# A minibinder against a Shewanella DUF4124 protein, substitution by substitution

Let us begin with an arginine, set between an aspartate and a glutamate on successive turns of a helix. It belongs to our target, a DUF4124 domain-containing protein from Shewanella, and it marked the site facing a 92-residue minibinder. All structures and binding outcomes here were computed, with nothing measured.

The target: MDRKIILLATVGLVPFSQAAVYKCEIDDKVIFSQDPCDAGSEEIDLSNVGSVVSRQDSVPESTLSSLREDIDTYVKAQDIQRKIDELEYDRRQVFKERDKRIRQLQHSRAFASNNLAGAKWEQSLAQEMSAITQAAGSRVTSIDRQIAELKLELKSM

The starting binder: SPLKELNRRNNDMFTKMLRTARETILELMAGKSESAIKAMLKSVAKYGEEYYKMMKEQIKPVDPDSFVARLKEKAGLSDEQAEEVLKAVKQL

Computed backbone of the complex, before any changes:
């Protein structure tokens, strides 16, 4: 017993034998109404006889230009966001590869008798692990700078 | 890596296809109301992004035919709209 029932009764009390029907899209929903949803609502034409003929009012060129700018802005922003997402994925892979390389070196320690004297080999292994860690850190720093630059570009839009 | 290159190519091609599709739709709808134009452009953007996510999840290359077929199905492009969009994106 809400306003919806009252609205239907009101329409029935004032018979409109040739009432126009409008197709409206509100928040991704399509509804059909006897009232325009906004000033530019489209009338359904194919079933009408003796009612409002569907007329196309050309939008102003300034409106078309604004819509073209909106298309470009939207597409560019989404491209930037996808690039950020790929860099964030790459950042995670740098750490995973670092850890994998270090684990492989630690495992190979048991097999190294033919390459170096034991003490020199241990020192060489530690130096290689340090180099791997430093390289991963440098790569992450570069990635983080690129992400920061893209986020600033996204905000400036 | 082959996956990284696929993702890069897909992002570049999809960005061009989506821009072109929305511009073509705007041109075809220039005689419609502003609200009708905005609604269609929003729908094309929504279902275009959905297509991109689907192709990325399936590890598939984006292409004009599947892109336009998805838009026609989901965004409700007319036959004329789909034909003109496909023609435009194939020139990329």
């Amino acid at each position: 017993m809400d306003r919806k029932i009252i609205l239907l009764a009101t329409v029935g009390l004032v018979p409109f034998s040739q009432a126009a029907v409008y197709k409206c899209e509100i928040d991704d929903k399509v509804i059909f109404s006897q009232d325009p949803c906004d000033a530019g609502s489209e009338e359904i034409d194919l079933s009408n006889v003796g009612s409002v003929v569907s007329r196309q009012d050309s939008v102003p060129e300034s409106t078309l230009s604004s819509l073209r700018e909106d298309i470009d802005t939207y597409v560019k922003a989404q491209d930037i966001q996808r690039k950020i997402d790929e860099l964030e994925y790459d950042r995670r892979q740098v750490f995973k590869e670092r850890d994998k390389r270090i684990r492989q070196l630690q495992h190979s320690r048991a097999f190294a008798s033919n390459n170096l004297a034991g003490a020199k080999w241990e020192q060489s292994l530690a130096q290689e692990m340090s180099a791997i860690t430093q390289a991963a850190g440098s790569r992450v720093t570069s990635i983080d700078r690129q992400i920061a630059e893209l986020k600033l570009e996204l905000k400036s839009m | 890596s082959p996956l990284k290159e696929l993702n890069r190519r897909n992002n570049d091609m999809f960005t061009k296809m989506l821009r072109t599709a929305r511009e073509t739709i705007l041109e075809l709808m220039a005689g419609k109301s502003e609200s009708a134009i905005k609604a269609m452009l929003k729908s094309v953007a929504k279902y275009g992004e959905e297509y991109y996510k689907m192709m990325k999840e399936q590890i598939k290359p984006v292409d004009p035919d599947s892109f336009v077929a998805r838009l026609k199905e989901k965004a409700g492009l007319s036959d004329e709209q789909a034909e003109e969009v496909l023609k435009a994106v194939k020139q990329l």

That arginine was target Arg82, and around it gathered binder Asn11, Phe14 and Thr15 from helix 1, with Glu49 and Tyr52 from helix 2. Further along, the target offered a hydrophobic stripe of Leu64, Leu67, Ile71, Tyr74 and Val75. Every substitution was made in the binder, starting from the best design so far, which we will call the current lead.

## 1. p.Asn11Arg/p.Glu23Leu/p.Ser35Leu/p.Lys42Pro

In predicted binding, the p.Asn11Arg/p.Glu23Leu/p.Ser35Leu/p.Lys42Pro mutant was improved, and it became the current lead. Binder Asn11 had hydrogen-bonded to target Asp79 and Arg82; the longer, positive arginine made salt bridges with Asp79 and Glu86 and lay against Arg82 and Lys83. Binder Leu23 kept the old contact with target Ile71 and added Arg68, while Leu35 and Pro42 in helix 2 made no lasting contact.

The binder also shifted: its Thr15 switched hydrogen-bond partners from target Arg82 to Asp79, its Arg22 left target Tyr74, and its Leu26 left target Ile71. All four substitutions went forward, and none could be credited alone.

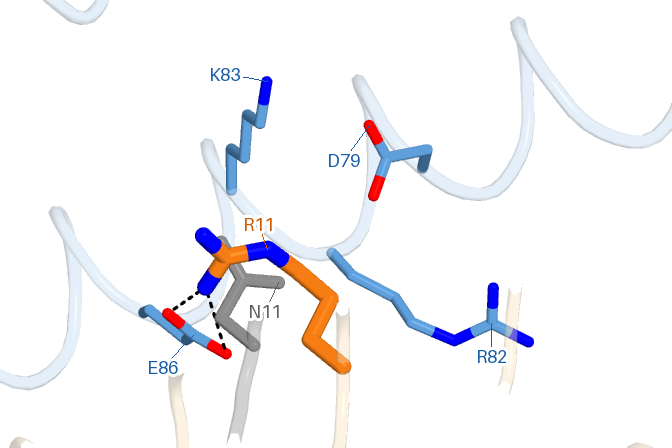
Here is p.Asn11Arg, old side chain gray and new one orange, with target Asp79, Arg82, Lys83 and Glu86 in blue. These views use one predicted model apiece and draw its polar contacts as dashes; only those that persist from model to model count as bonds in the text.

## 2. p.Arg11Asn/p.Gly31Ser/p.Leu35Ser/p.Pro42Lys

Against the target, p.Arg11Asn/p.Gly31Ser/p.Leu35Ser/p.Pro42Lys was predicted to perform far worse than the current lead. No reliable complex emerged. Giving up binder Arg11's salt bridges may have mattered, but two other reversions came along, as did a change at loop residue Gly31, which had grazed target Ser58.

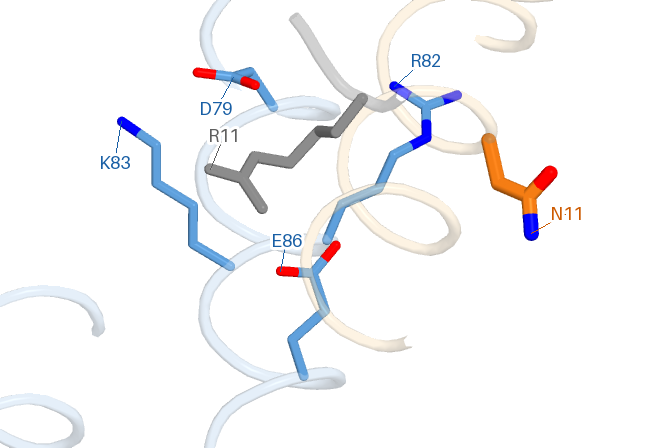
Overlaid on the earlier pose, p.Arg11Asn appears with target Asp79, Arg82, Lys83 and Glu86.

## 3. p.Glu34Met

With p.Glu34Met, the binder was expected to bind about equally well. In helix 2, the glutamate had rested on target Thr63; methionine reached Val59 and Leu67 too, in a shifted pose. The extra hydrophobic contact brought no clear gain, so glutamate stayed.

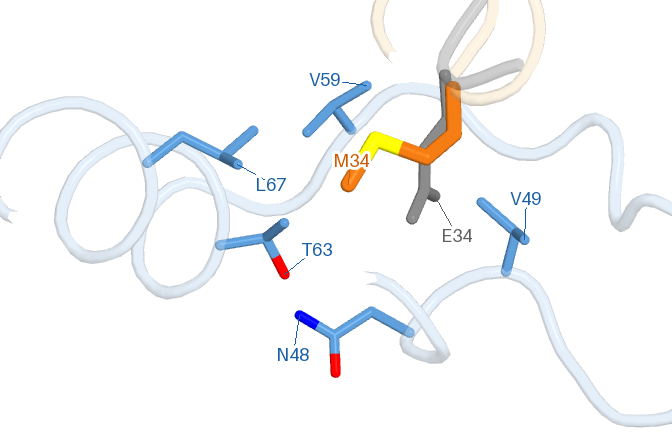
With the old binder overlaid on the new pose, p.Glu34Met appears near target Val59, Thr63 and Leu67.

## 4. p.Arg11Leu/p.Arg19Lys/p.Glu27Asp/p.Glu34Asp

Next came the binder carrying p.Arg11Leu/p.Arg19Lys/p.Glu27Asp/p.Glu34Asp, which fell far below the current lead in predicted binding. It could not be placed with confidence. Leucine removed the charge at binder position 11. The other substitutions kept their charges but shortened side chains that had reached target Asp72, Arg68 and Thr63, so length may also have mattered.

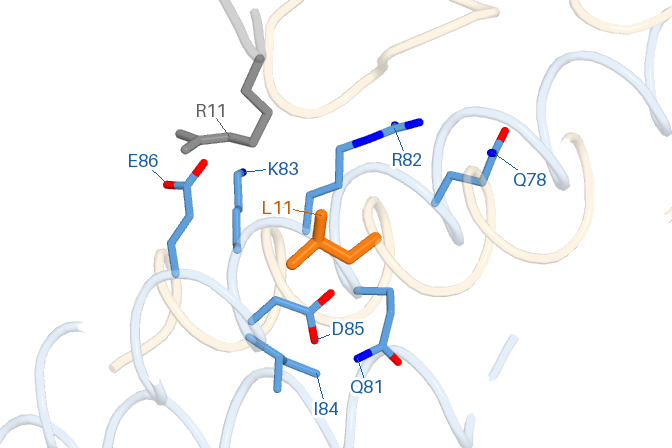
On the earlier pose, p.Arg11Leu is overlaid near target Arg82, Lys83 and Glu86.

## 5. p.Leu26Val/p.Glu27Tyr/p.Lys32Phe/p.Ala39Trp

The set p.Leu26Val/p.Glu27Tyr/p.Lys32Phe/p.Ala39Trp was predicted to be highly detrimental to binding, leaving no trustworthy pose. Binder Leu26 had nestled against target Leu64, Leu67 and Arg68, and binder Glu27 had paired with that arginine. Binder Ala39 had touched target Phe32, whereas the binder's own Lys32, in a loop, had no steady partner. Lost packing, lost charge and added bulk were all plausible causes.

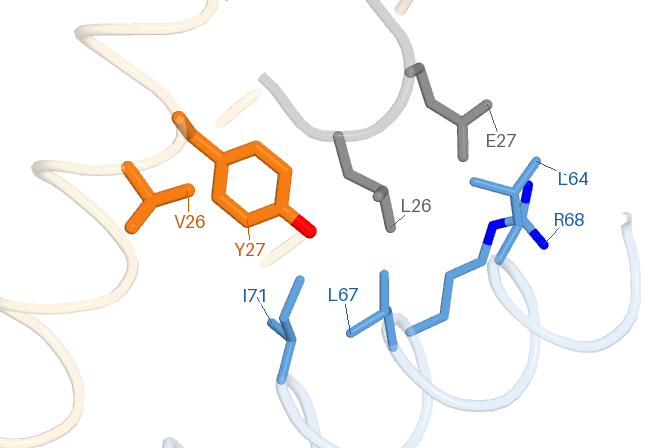
Overlaid on the earlier pose, p.Leu26Val/p.Glu27Tyr appears with target Leu64, Leu67, Arg68 and Ile71.

## 6. p.Arg11Gln/p.Glu34Trp/p.Lys74Asn/p.Gly76Leu

In modelled binding, p.Arg11Gln/p.Glu34Trp/p.Lys74Asn/p.Gly76Leu was impaired. As the pose moved, binder Gln11 hydrogen-bonded to target Asp79, but the salt bridges to Asp79 and Glu86 were gone, a plausible cost. Binder Trp34 spread from target Thr63 onto Val59 and Leu67 without rescuing the mutant. Binder positions 74 and 76 stayed off the interface.

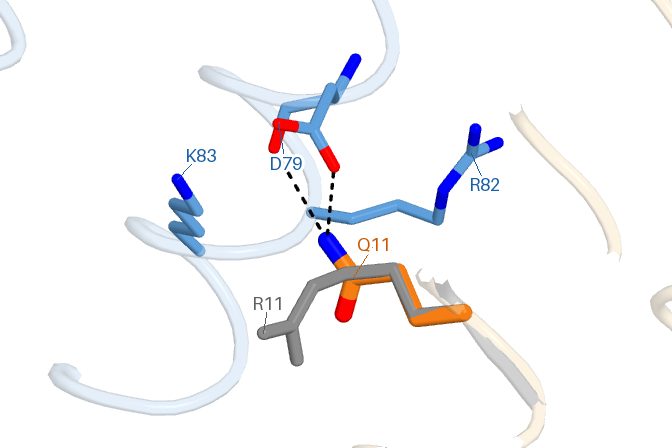
With the old binder overlaid on the new pose, p.Arg11Gln appears beside target Asp79, Arg82 and Lys83.

## 7. p.Ala30Ile

Against the target, p.Ala30Ile performed far worse in prediction and found no convincing placement. Binder Ala30, at the end of helix 1, had touched target Leu64 and made a backbone-to-backbone hydrogen bond with target Val59. So close an approach probably left little room for a branched side chain.

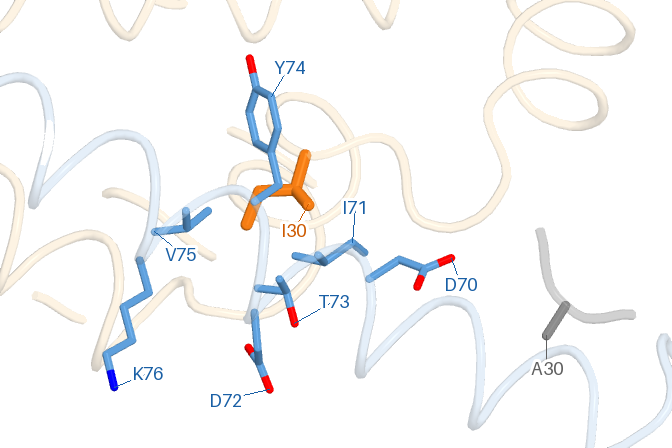
On the earlier pose, p.Ala30Ile is overlaid with target Ile71, Asp72, Tyr74 and Val75 drawn.

## 8. p.Arg19Tyr

With p.Arg19Tyr, the binder was expected to bind less well. In helix 1, Arg19 had formed a salt bridge with target Asp72 and leaned on Val75. Tyrosine lay against both and against target Ile71, but the pose shifted and binder Leu23 lost target Arg68. Aromatic packing apparently could not replace the charge pair.

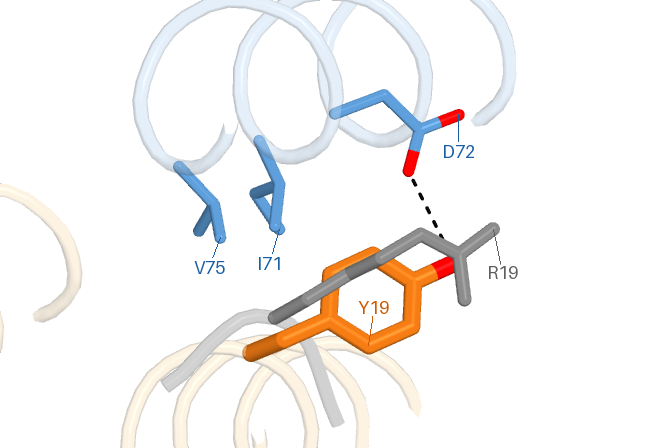
Here p.Arg19Tyr appears with target Ile71, Asp72 and Val75.

## 9. p.Glu34Pro/p.Leu35Phe/p.Tyr47Lys/p.Tyr52Phe

Then came the binder carrying p.Glu34Pro/p.Leu35Phe/p.Tyr47Lys/p.Tyr52Phe, which badly underperformed the current lead in computed binding. Its placement was uncertain. Of these helix 2 positions, only 34 and 52 had met the target, at Thr63 and Arg82 respectively. Proline or the loss of binder Tyr47 might have disturbed the helix, but the contacts could not tell us.

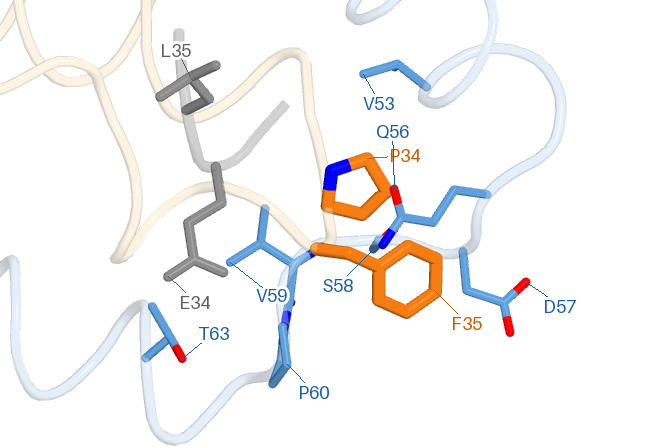
Overlaid on the earlier pose, p.Glu34Pro/p.Leu35Phe appears with target Ser58, Val59, Pro60 and Thr63.

## 10. p.Arg19Pro/p.Leu26Tyr/p.Glu49Lys/p.Tyr52Phe

Relative to the current lead, p.Arg19Pro/p.Leu26Tyr/p.Glu49Lys/p.Tyr52Phe was predicted to be very damaging, and no dependable complex resulted. Proline removed the partner of target Asp72 and risked kinking helix 1, while tyrosine enlarged a residue facing the hydrophobic stripe. Lysine reversed a charge that had paired with target Arg82, which binder Tyr52 had also touched. Any of these could have contributed.

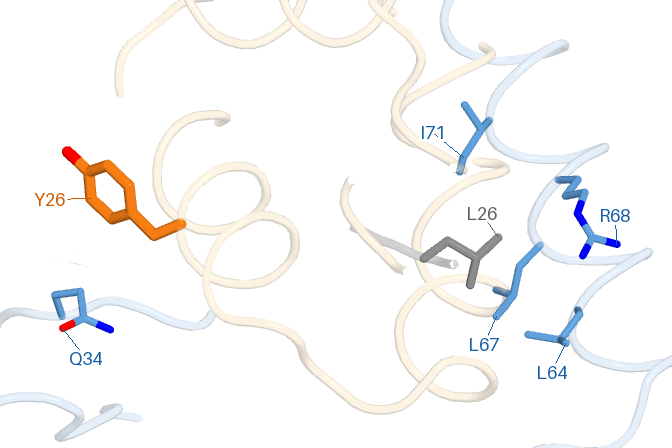
On the earlier pose, p.Leu26Tyr is overlaid beside target Leu64, Leu67, Arg68 and Ile71.

## 11. p.Lys4Tyr/p.Glu34Gln/p.Leu35Glu/p.Gly76Ser

In predicted binding, p.Lys4Tyr/p.Glu34Gln/p.Leu35Glu/p.Gly76Ser was severely impaired, with no settled pose. Binder Lys4, early in helix 1, had made a salt bridge with target Asp90, despite the nearby positive Arg139. Binder Glu34 had touched target Thr63, and the other two positions had no stable contact. Losing the bridge was a reasonable suspect, though untested alone.

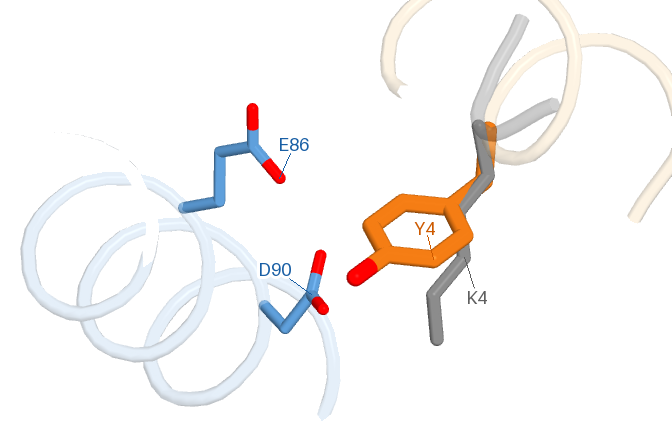
Overlaid on the earlier pose, p.Lys4Tyr appears with target Glu86 and Asp90.

## 12. p.Arg19Glu

Against the target, p.Arg19Glu was computed to perform worse than the current lead. Glutamate still rested on target Val75, but it put a negative charge beside Asp72, where arginine had made a salt bridge. With that packing preserved, charge was the likely explanation.

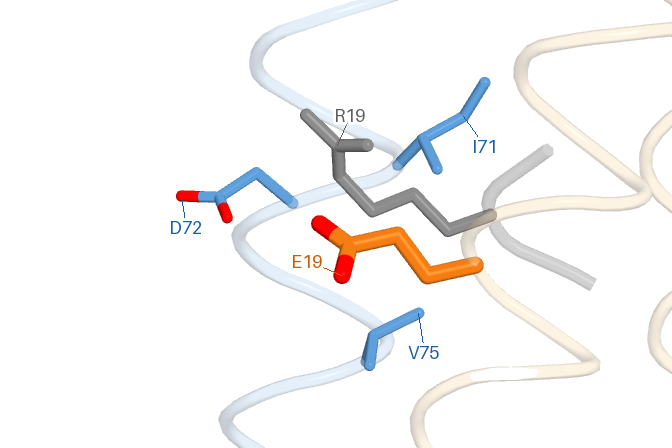
Here p.Arg19Glu appears beside target Ile71, Asp72 and Val75.

## 13. p.Ala39Gly

With p.Ala39Gly, the binder was expected to bind about as well as before. Removing this helix 2 methyl group lost the contact with target Phe32, and the pose shifted. That contact seemed dispensable, and the current lead was retained.

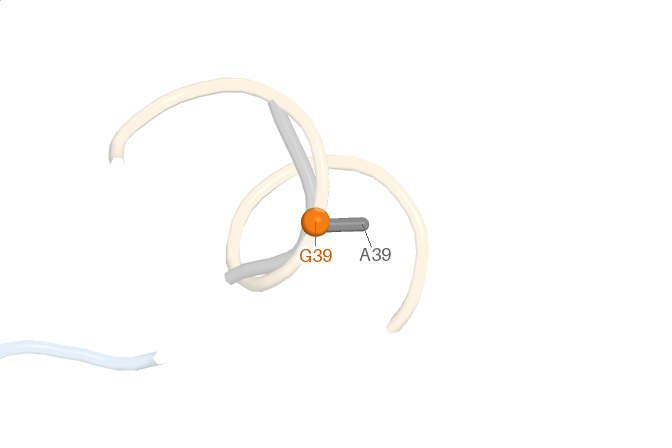
With the old binder overlaid on the new pose, p.Ala39Gly has no target residue near enough to draw.

## 14. p.Arg22Met

Now we come to the binder carrying p.Arg22Met, which outperformed the current lead in predicted binding and replaced it. In helix 1, arginine had touched target Ile71; methionine lay against both Ile71 and Tyr74. The pose adjusted, and binder Leu26 regained target Ile71. A flexible, uncharged side chain probably suited this hydrophobic patch better than a charged one that prefers water.

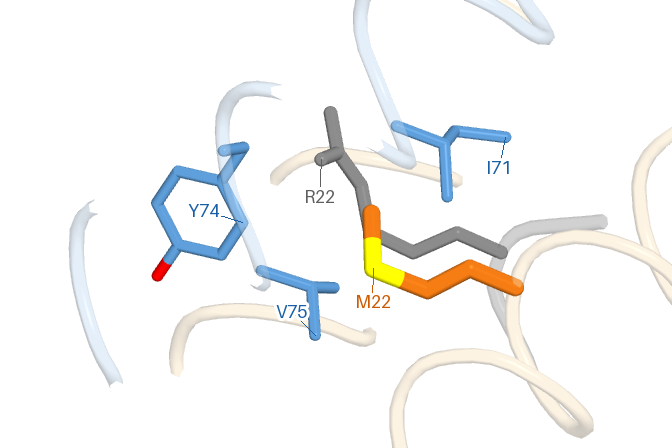
Here p.Arg22Met appears with target Ile71, Tyr74 and Val75.

## 15. p.Thr15Asn/p.Leu18Val/p.Leu23Tyr/p.Leu26Phe

The helix 1 set p.Thr15Asn/p.Leu18Val/p.Leu23Tyr/p.Leu26Phe was predicted to be strongly detrimental. Binder Asn15 and Tyr23 added hydrogen bonds to target Arg82 and Asp72 respectively, and position 18 remained marginal. But binder Phe26 lost target Ile71, and binder Ala30 lost both target Leu64 and its backbone bond to Val59. The larger rings may have pried that end of the helix away.

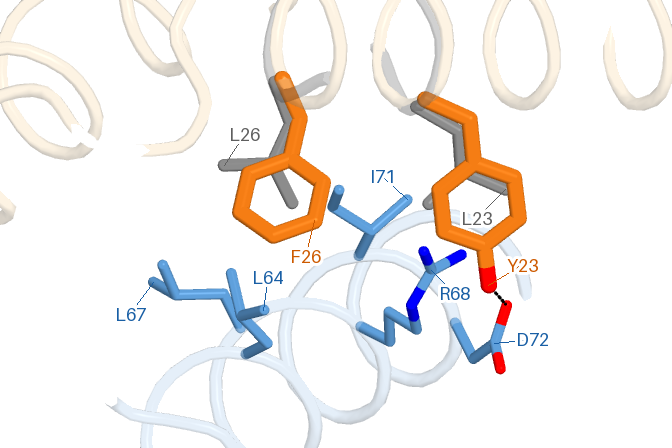
With the old binder overlaid on the new pose, p.Leu26Phe/p.Leu23Tyr appears with target Leu64, Leu67, Arg68, Ile71 and Asp72.

## 16. p.Arg11Glu/p.Leu26Met/p.Ser33Asp/p.Glu34Arg

In computed binding, p.Arg11Glu/p.Leu26Met/p.Ser33Asp/p.Glu34Arg was impaired. Binder Glu11 faced like charges at target Asp79 and Glu86, where arginine had paired with the latter. Binder Met26 preserved leucine's contacts, while positions 33 and 34 lost a faint touch on target Val59 and the contact with Thr63. Repulsion seemed a likely contributor, though it was not isolated.

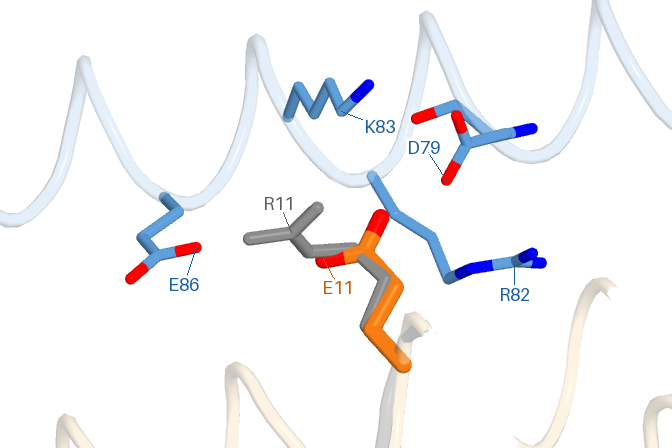
With the old binder overlaid on the new pose, p.Arg11Glu appears among target Asp79, Arg82, Lys83 and Glu86.

## 17. p.Leu26Ser

Against the target, p.Leu26Ser performed worse in prediction. Leucine had fitted among target Leu64, Leu67, Arg68 and Ile71; small, polar serine only brushed the hydrophobic members of that group. The binder shifted to bring its Ile37 and Lys38 onto target Leu67, apparently without making up for the lost packing.

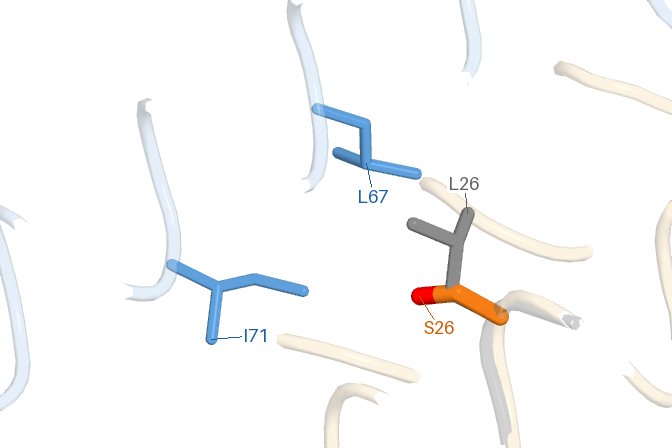
With the old binder overlaid on the new pose, p.Leu26Ser appears near target Leu67 and Ile71.

## 18. p.Asn7Tyr/p.Arg11Tyr/p.Ser33Val/p.Leu41Val

With p.Asn7Tyr/p.Arg11Tyr/p.Ser33Val/p.Leu41Val, the binder was expected to bind far worse. Binder Tyr11 retained target Arg82 but lost Lys83 and the Glu86 salt bridge, and binder Thr15 lost its hydrogen bond to target Asp79. Binder positions 7 and 33 gave up glancing contacts, while Val41 still met target Ile71. The polar losses offered a plausible explanation.

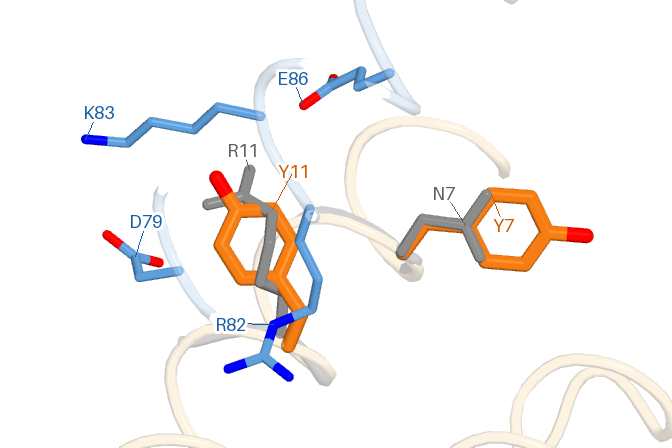
With the old binder overlaid on the new pose, p.Arg11Tyr/p.Asn7Tyr appears with target Asp79, Arg82, Lys83 and Glu86.

## What this target wants from a binder

The best design was mutant 14, carrying p.Asn11Arg/p.Arg22Met/p.Glu23Leu/p.Ser35Leu/p.Lys42Pro. Its interface was confidently modelled, and its predicted binding was far better than that of the starting binder.

The final sequence: SPLKELNRRNRDMFTKMLRTAMLTILELMAGKSELAIKAMLPSVAKYGEEYYKMMKEQIKPVDPDSFVARLKEKAGLSDEQAEEVLKAVKQL

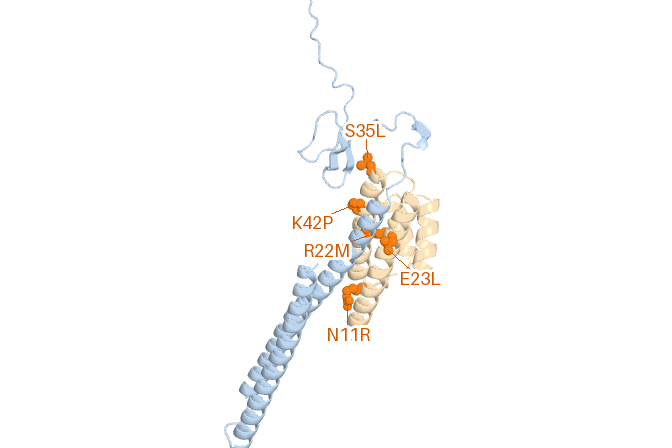
The whole final complex shows the target in pale blue and the binder in pale orange, with side chains changed from the start as orange spheres.

The predictions favored nonaromatic hydrophobic side chains along the target's stripe, namely binder Met22, Leu23 and Leu26, with single substitutions supporting positions 22 and 26. Beside them they favored a small residue, binder Ala30, where the two backbones met.

They also favored complementary charges: binder Arg19 against target Asp72, Arg11 against target Glu86, Lys4 against target Asp90, Glu27 against target Arg68, and Glu49 against target Arg82. Of these, only position 19 was tested alone, although every mutant that replaced Arg11 fared worse. Binder Phe14 and Tyr52 also lay against target Arg82, and binder Thr15 hydrogen-bonded to target Asp79.

The predictions argued against bulk at binder position 30, a small polar residue at 26, arginine at 22, and giving up arginine at 19 or, less certainly, at 11. Extra packing at position 34 brought no predicted benefit, so new contacts appeared less valuable there than on the target's Ile71 and Tyr74.